The target was the LytTr DNA-binding domain protein from Bacillota.

Target sequence: MPLEDGVELLDYDEVVRIYSEDKKILLDTINATYTTRLKLYELEERLGDLQFIAISRSEIINLNYVKRLDLSFTGTIAVEFKNGATSYVARRHLKNFKKALGL

Starting nanobody, numbered sequentially like the target: QVQLVESGGGLVQAGGSLRLSCAASGSNSIIIEMGWYRQAPGKQRELVAAIRITGKTNYADSVKGRFTLSRDNAKNTVYLQMNSLKPEDTAVYYCNVGPSPKYWGQGTQVTVSS

The predicted pose of the binder on its target:
């Protein structure tokens, strides 16, 4: 993504999910995917808001863009986004994820 | 597919309280945003309050401080505690899901007498 300096201008309300891939941090938004030099923990500090939640060591999702959580799977929760994409809660995160959401 | 069941309406004197409940059933899925709308005779249906799975709430200005919305995520159920009720709160109250609701229940009547 060509807008590394654009992270300061990014509306975090438009961010769908944040994840690491090949040692880079990527931000999927409603319009485009951005990359950043910030580490995942630095983004967590900036986000501070309850709308973002980690689902694995390498992925944070924005609950505002989640359509539903599907509990029918053993060992995970499927996260269905409003755009139709799906992510899965890692097993080690499942207990804390449920507790944080009162599940 | 999803069924919404409202309850808890009734007749109450001004200054009184009511508690509305709405359960969403028929799915193994947890709904991210649920809320209450209301419609008085001759008026447009308006948002009263909405709550996200995180507990984050949004209230219409006319009810802030008097109404409290809460939810039980495991049961897909929301509760609207209505305190300090006024005659202008008289309306049919509808539970719904999401910011652009497609499915409406039958509603529950709330009548506040002076």
């Amino acid at each position: 993504m060509p807008l590394e300096d654009g992270v300061e201008l990014l509306d975090y309300d438009e961010v769908v999910r944040i994840y690491s891939e090949d040692k880079k941090i990527l931000l999927d938004t409603i319009n485009a995917t951005y990359t950043t030099r910030l580490k995942l923990y630095e983004l967590e500090e900036r986000l501070g808001d309850l709308q973002f939640i980690a689902i694995s060591r390498s992925e944070i999702i924005n609950l505002n863009y989640v359509k539903r959580l599907d509990l029918s799977f053993t060992g995970t929760i499927a996260v269905e986004f409003k755009n139709g994409a799906t992510s899965y809660v890692a097993r080690r995160h499942l207990k804390n994820f449920k507790k944080a959401l009162g599940l | 597919q999803v069924q919404l069941v409202e309850s808890g309406g009734g007749l109450v004197q001004a200054g009184g309280s009511l508690r509305l409940s709405c359960a969403a059933s028929g799915s193994n899925s947890i709904i991210i945003e649920m809320g209450w709308y209301r419609q008085a005779p001759g008026k447009q249906r308006e948002l009263v309050a909405a709550i996200r799975i995180t507990g984050k709430t949004n209230y219409a200005d006319s009810v802030k401080g008097r109404f409290t919305l809460s939810r039980d995520n495991a049961k897909n159920t929301v509760y609207l505690q209505m305190n300090s009720l006024k005659p202008e709160d008289t309306a049919v109250y509808y539970c719904n899901v999401g910011p652009s609701p497609k499915y409406w229940g039958q509603g529950t009547q709330v009548t506040v007498s002076s």

All structures and binding effects here are a model's predictions, not measurements.

The predicted effect of Arg52→Tyr with Lys56→Arg, both in the binder's CDR2, was neutral. Neither the starting design nor this variant could be placed reliably on the target, so contacts offered no explanation. The starting design remained the parent.

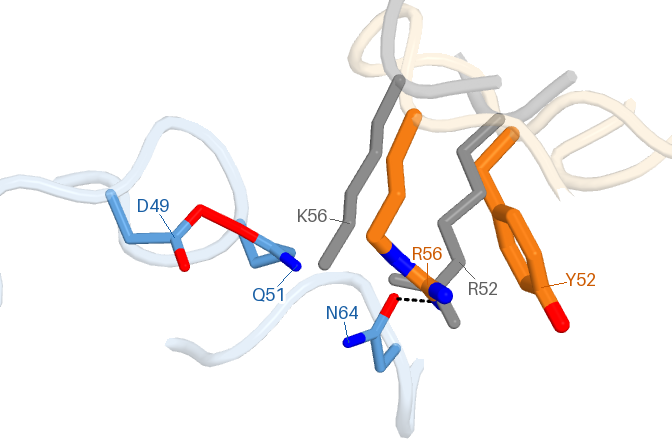
Arg52→Tyr and Lys56→Arg with target Asp49, Gln51 and Asn64; old side chains are gray, new ones orange and target residues blue. Dashes in these pictures mark polar contacts in a single prediction; the text counts only contacts that most of the models share.

For the CDR1 variant Ser29→Trp with Ile31→Tyr, predicted affinity improved greatly. A well-defined complex emerged, with Trp29 lying against target Arg68, Leu69, Asp70 and Glu80, and Tyr31 against Arg68. Aromatic rings make good partners for arginine, although neither change could be credited alone. This variant became the parent.

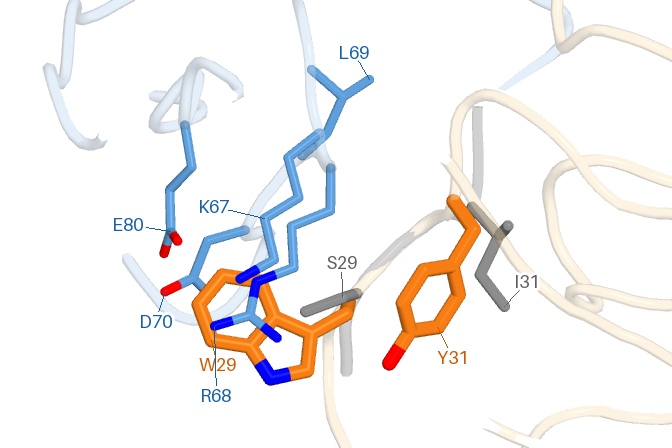
Ser29→Trp and Ile31→Tyr with target Arg68, Leu69, Asp70 and Glu80.

The Ile30→His variant showed reduced predicted binding. Like isoleucine, histidine made a backbone hydrogen bond to target Leu69 and touched Leu71 and Leu103. Its polar ring was probably a poorer match for these leucines.

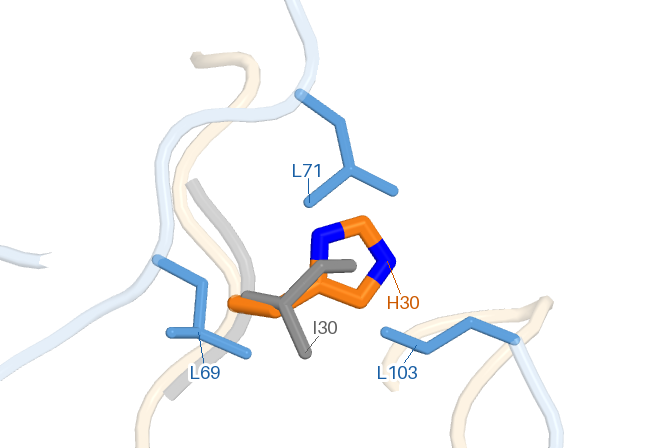
Ile30→His with target Leu69, Leu71 and Leu103.

The effect of Ile53→Val in CDR2 was predicted to be detrimental. Isoleucine had rested against target Leu101, whereas the shorter valine only grazed Leu101 and Leu63. A new contact between binder framework residue Asn73 and target Leu103 apparently did not compensate.

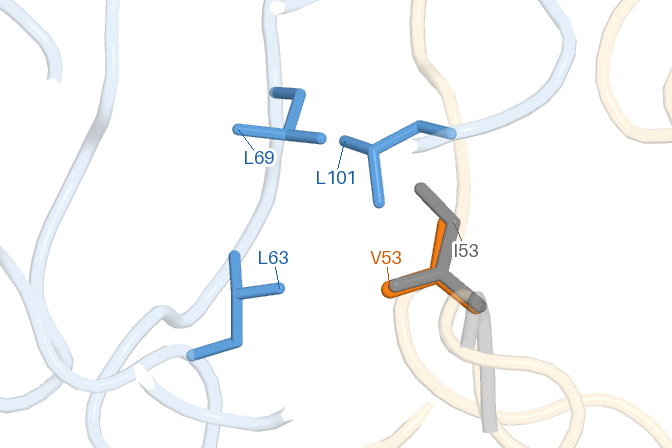
Ile53→Val with target Leu63, Leu69 and Leu101.

With Ile30→Val and Ile53→Leu together, computed affinity declined. Val30 kept the contacts of isoleucine, and Leu53 reached target Leu69 as well as Leu101. However, binder Arg52 lost its hydrogen bond to the backbone of target Leu63 and its contact with Asn64. Either change could have been responsible.

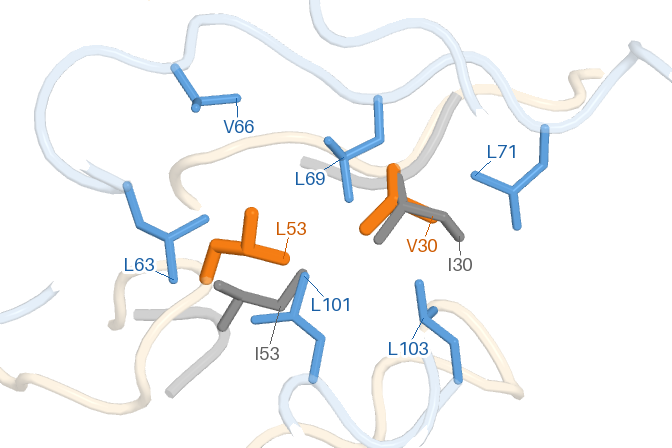
Ile30→Val and Ile53→Leu with target Leu69, Leu71, Leu101 and Leu103.

The variant combining Ile53→Leu and Thr54→Gly showed weaker modelled binding. Leu53 again reached target Leu69, while Gly54 exchanged threonine's glancing contacts with Leu50 and Leu63 for one with Gln51. Binder Ala74 gained a backbone hydrogen bond to target Gly102, but Arg52 suffered the same losses as before and binder Pro99 left target Lys82. Leu53, common to both variants, may have unsettled its neighbor Arg52.

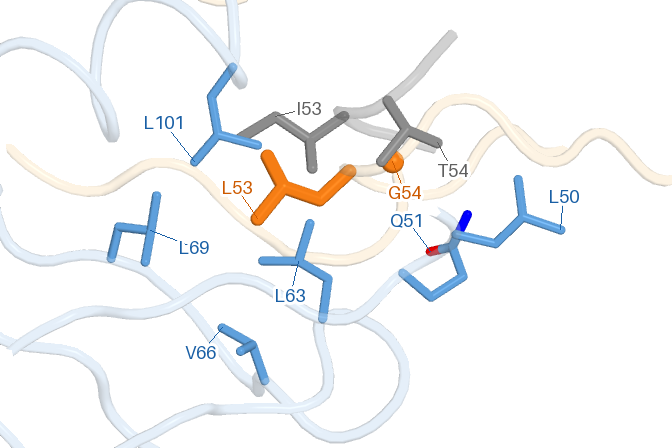
Ile53→Leu and Thr54→Gly with target Gln51, Leu63, Leu69 and Leu101.

The predicted effect of Ile32→Leu in CDR1 was unfavorable. Isoleucine had touched target Val66 and Leu69; leucine touched Asn64 and Val66 and formed a backbone hydrogen bond with Lys67. Binder Ile30 and Ile53 moved against target Leu69, and Thr54 against Leu63, but Arg52 again lost its hold on Leu63 and Asn64. The gains seemingly fell short of the losses.

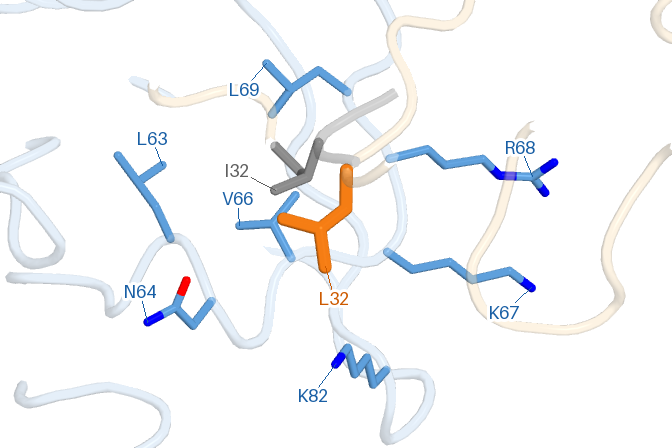
Ile32→Leu with target Asn64, Val66, Lys67 and Leu69.

For Ile30→Leu with Ile32→Leu, predicted affinity held steady. Leu32 behaved as before, and Leu30 kept the backbone bond while packing against target Leu69 and Leu103 rather than Leu71 and Leu103. Binder Ile53 shifted from target Leu101 to Leu69. Since Leu32 alone had been detrimental, Leu30 appeared to offset its cost. The parent was retained.

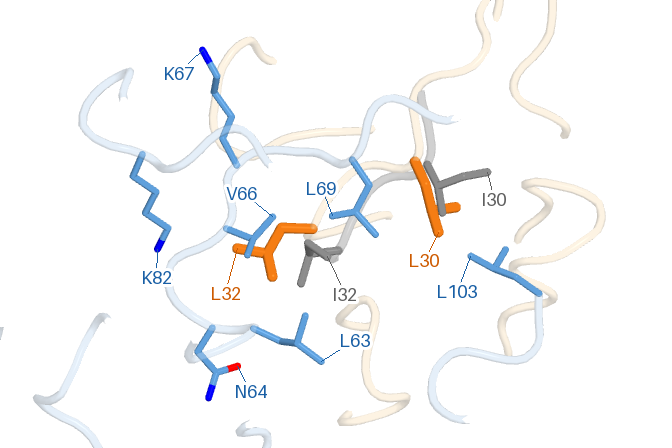
Ile30→Leu and Ile32→Leu with target Val66, Lys67, Leu69 and Leu103.

The variant carrying Ile30→Phe and Tyr31→Trp showed greatly reduced predicted binding. The parent's backbone bond to target Leu69 and its packing against Arg68, Leu71 and Leu103 gave way to an uncertain placement. Larger side chains may have crowded CDR1, but the two changes could not be separated.

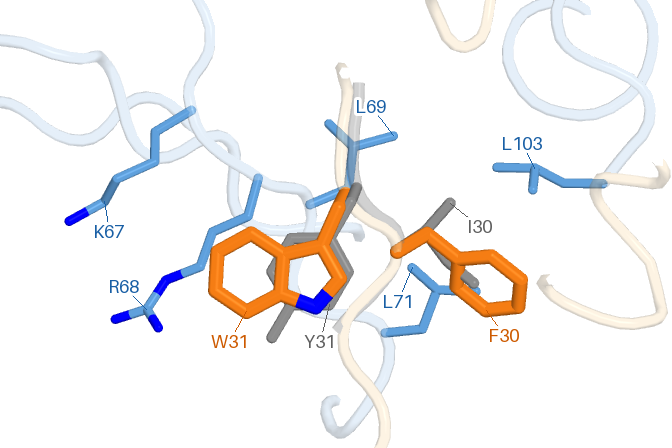
Ile30→Phe and Tyr31→Trp with target Arg68, Leu69, Leu71 and Leu103.

The computed effect of Ile32→Asp was strongly favorable. Aspartate gave up isoleucine's contact with target Leu69, but lay against Val66 and Lys67, made the backbone bond to Lys67 and formed a salt bridge with Lys82. Binder Ile53 gained target Val66 and Leu69, and Thr54 gained Leu63, while Arg52 lost its hydrogen bonds to Leu63 and Asn64. Leucine had produced the same backbone bond and a similar rearrangement without benefit, which pointed to the charge pair as the main gain. This variant became the parent.

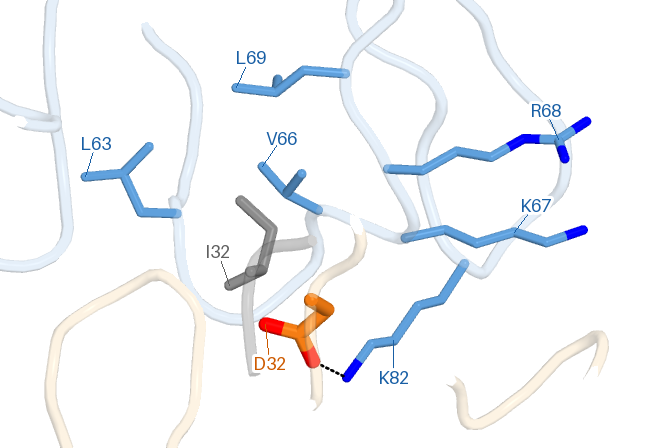
Ile32→Asp with target Val66, Lys67, Leu69 and Lys82.

For the Trp29→Thr variant, predicted affinity improved. Tryptophan had covered target Arg68, Leu69 and Asp70, whereas threonine touched only Arg68. The contacts did not explain the gain, but the large ring was evidently dispensable in this parent. Thr29 was carried forward.

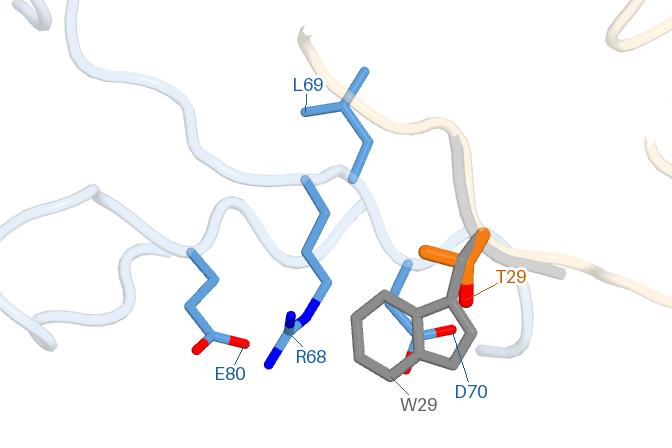
Trp29→Thr with target Arg68, Leu69 and Asp70.

The Thr29→Phe variant showed essentially unchanged predicted binding. Phenylalanine kept the contact with target Arg68 and added Asp70. The position thus seemed to tolerate a ring without profiting from the extra surface, and Thr29 stayed.

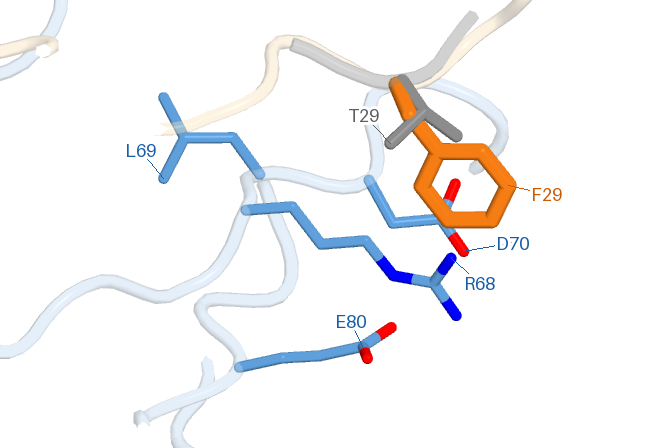
Thr29→Phe with target Arg68 and Asp70.

The effect of Asp32→Tyr on modelled binding was severely detrimental. Tyrosine kept the backbone bond to target Lys67, hydrogen-bonded to Asn64 and touched Val66 and Lys82, but could not form the salt bridge. Binder Ile53 also lost target Val66. Even relief of an unfavorable approach between binder Arg52 and target Lys82, both positive, did not compensate.

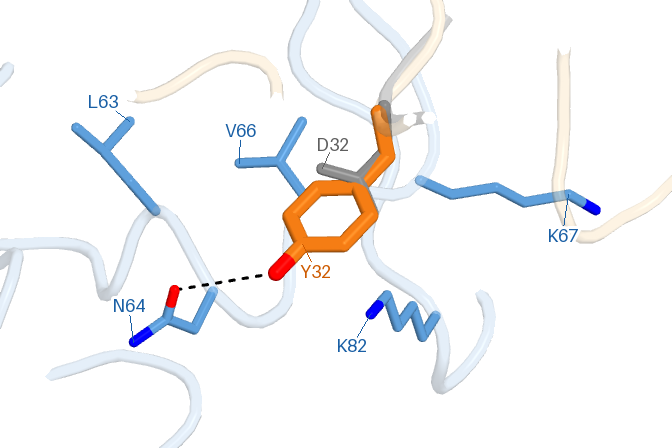
Asp32→Tyr with target Asn64, Val66, Lys67 and Lys82.

For the Ile30→Tyr variant, predicted affinity fell sharply. The backbone bond to target Leu69 survived, but packing moved from Leu69 and Leu71 to Leu71 and Leu103, and binder Ile53 lost target Val66. Taken with the histidine and phenylalanine variants, this suggested that rings fitted poorly among these leucines.

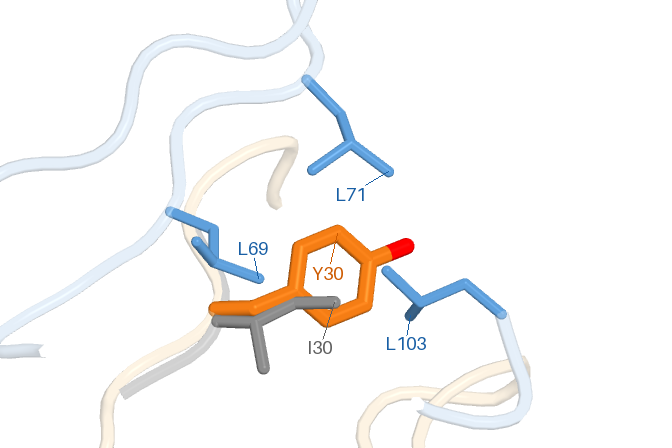
Ile30→Tyr with target Leu69, Leu71 and Leu103.

The Asp32→Trp variant showed much weaker predicted binding. Tryptophan spread over target Leu63, Asn64, Val66, Lys67 and Lys82 and kept the backbone bond. As with tyrosine, however, the salt bridge disappeared and binder Ile53 left target Val66. Broad contact was apparently no substitute for a small, complementary charge.

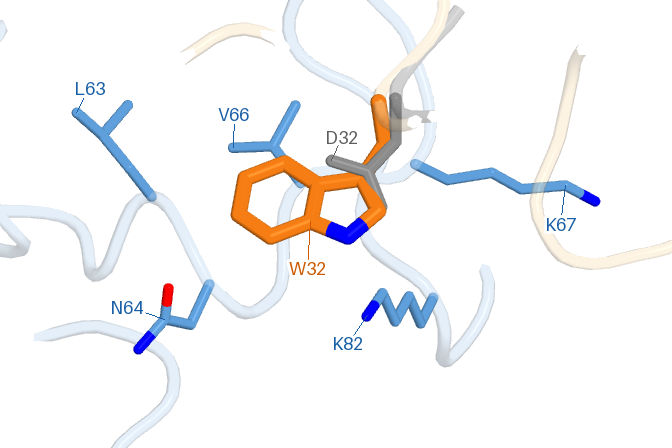
Asp32→Trp with target Leu63, Asn64, Val66, Lys67 and Lys82.

The predicted effect of Ser100→Glu in CDR3 was neutral. Serine had touched target Lys67 and hydrogen-bonded through its backbone to Arg68; glutamate replaced these interactions with a salt bridge to Lys67. The exchange was presumably about even, and Ser100 was retained.

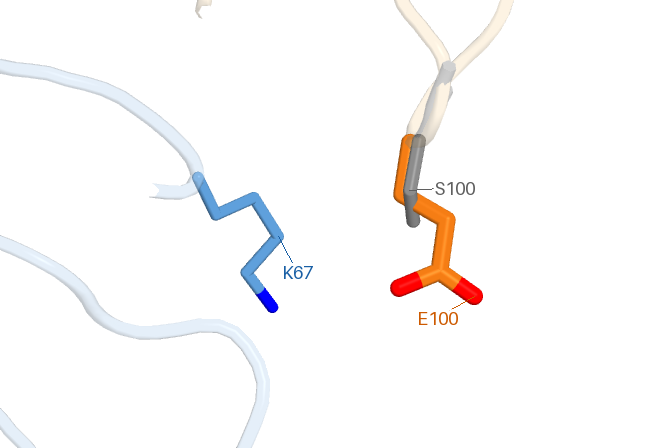
Ser100→Glu with target Lys67.

The best design carried Ser29→Thr, Ile31→Tyr and Ile32→Asp. It had a confidently modelled interface and was predicted to bind far better than the starting nanobody.

Final sequence: QVQLVESGGGLVQAGGSLRLSCAASGSNTIYDEMGWYRQAPGKQRELVAAIRITGKTNYADSVKGRFTLSRDNAKNTVYLQMNSLKPEDTAVYYCNVGPSPKYWGQGTQVTVSS

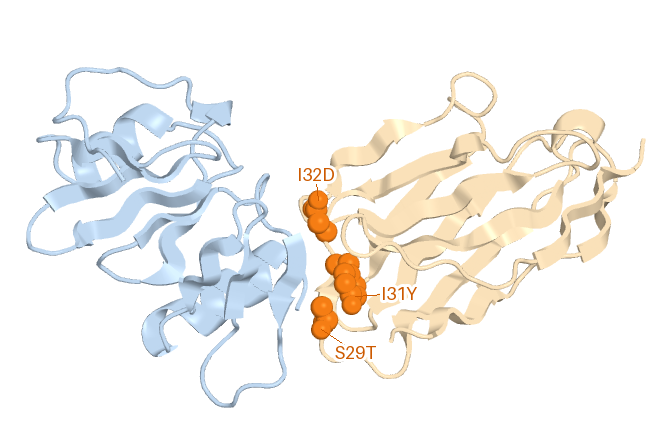
The final complex, with the target pale blue, the binder pale orange and side chains that differ from the start as orange spheres.

The predictions favored a CDR1 running alongside the target's strand, with binder Asn28, Ile30 and Asp32 making backbone hydrogen bonds to target Leu71, Leu69 and Lys67, respectively. Side chains distinguished the better designs. Position 32 called for a small acidic residue facing target Lys82, and position 30 for an aliphatic one, isoleucine or possibly leucine, against the target's leucines. Binder Tyr31 and Thr29 both met target Arg68; tyrosine's contribution was never isolated, while at position 29 threonine or phenylalanine served better than tryptophan. Binder Ile53, against target Val66 and Leu69, was best left as isoleucine, with Thr54, Asn73 and Ser100 providing supporting contacts.

The predictions argued against rings at positions 30 and 32 and against shortening residue 53. Extra contact or an added salt bridge did not by itself improve predicted binding, particularly when it displaced an existing interaction.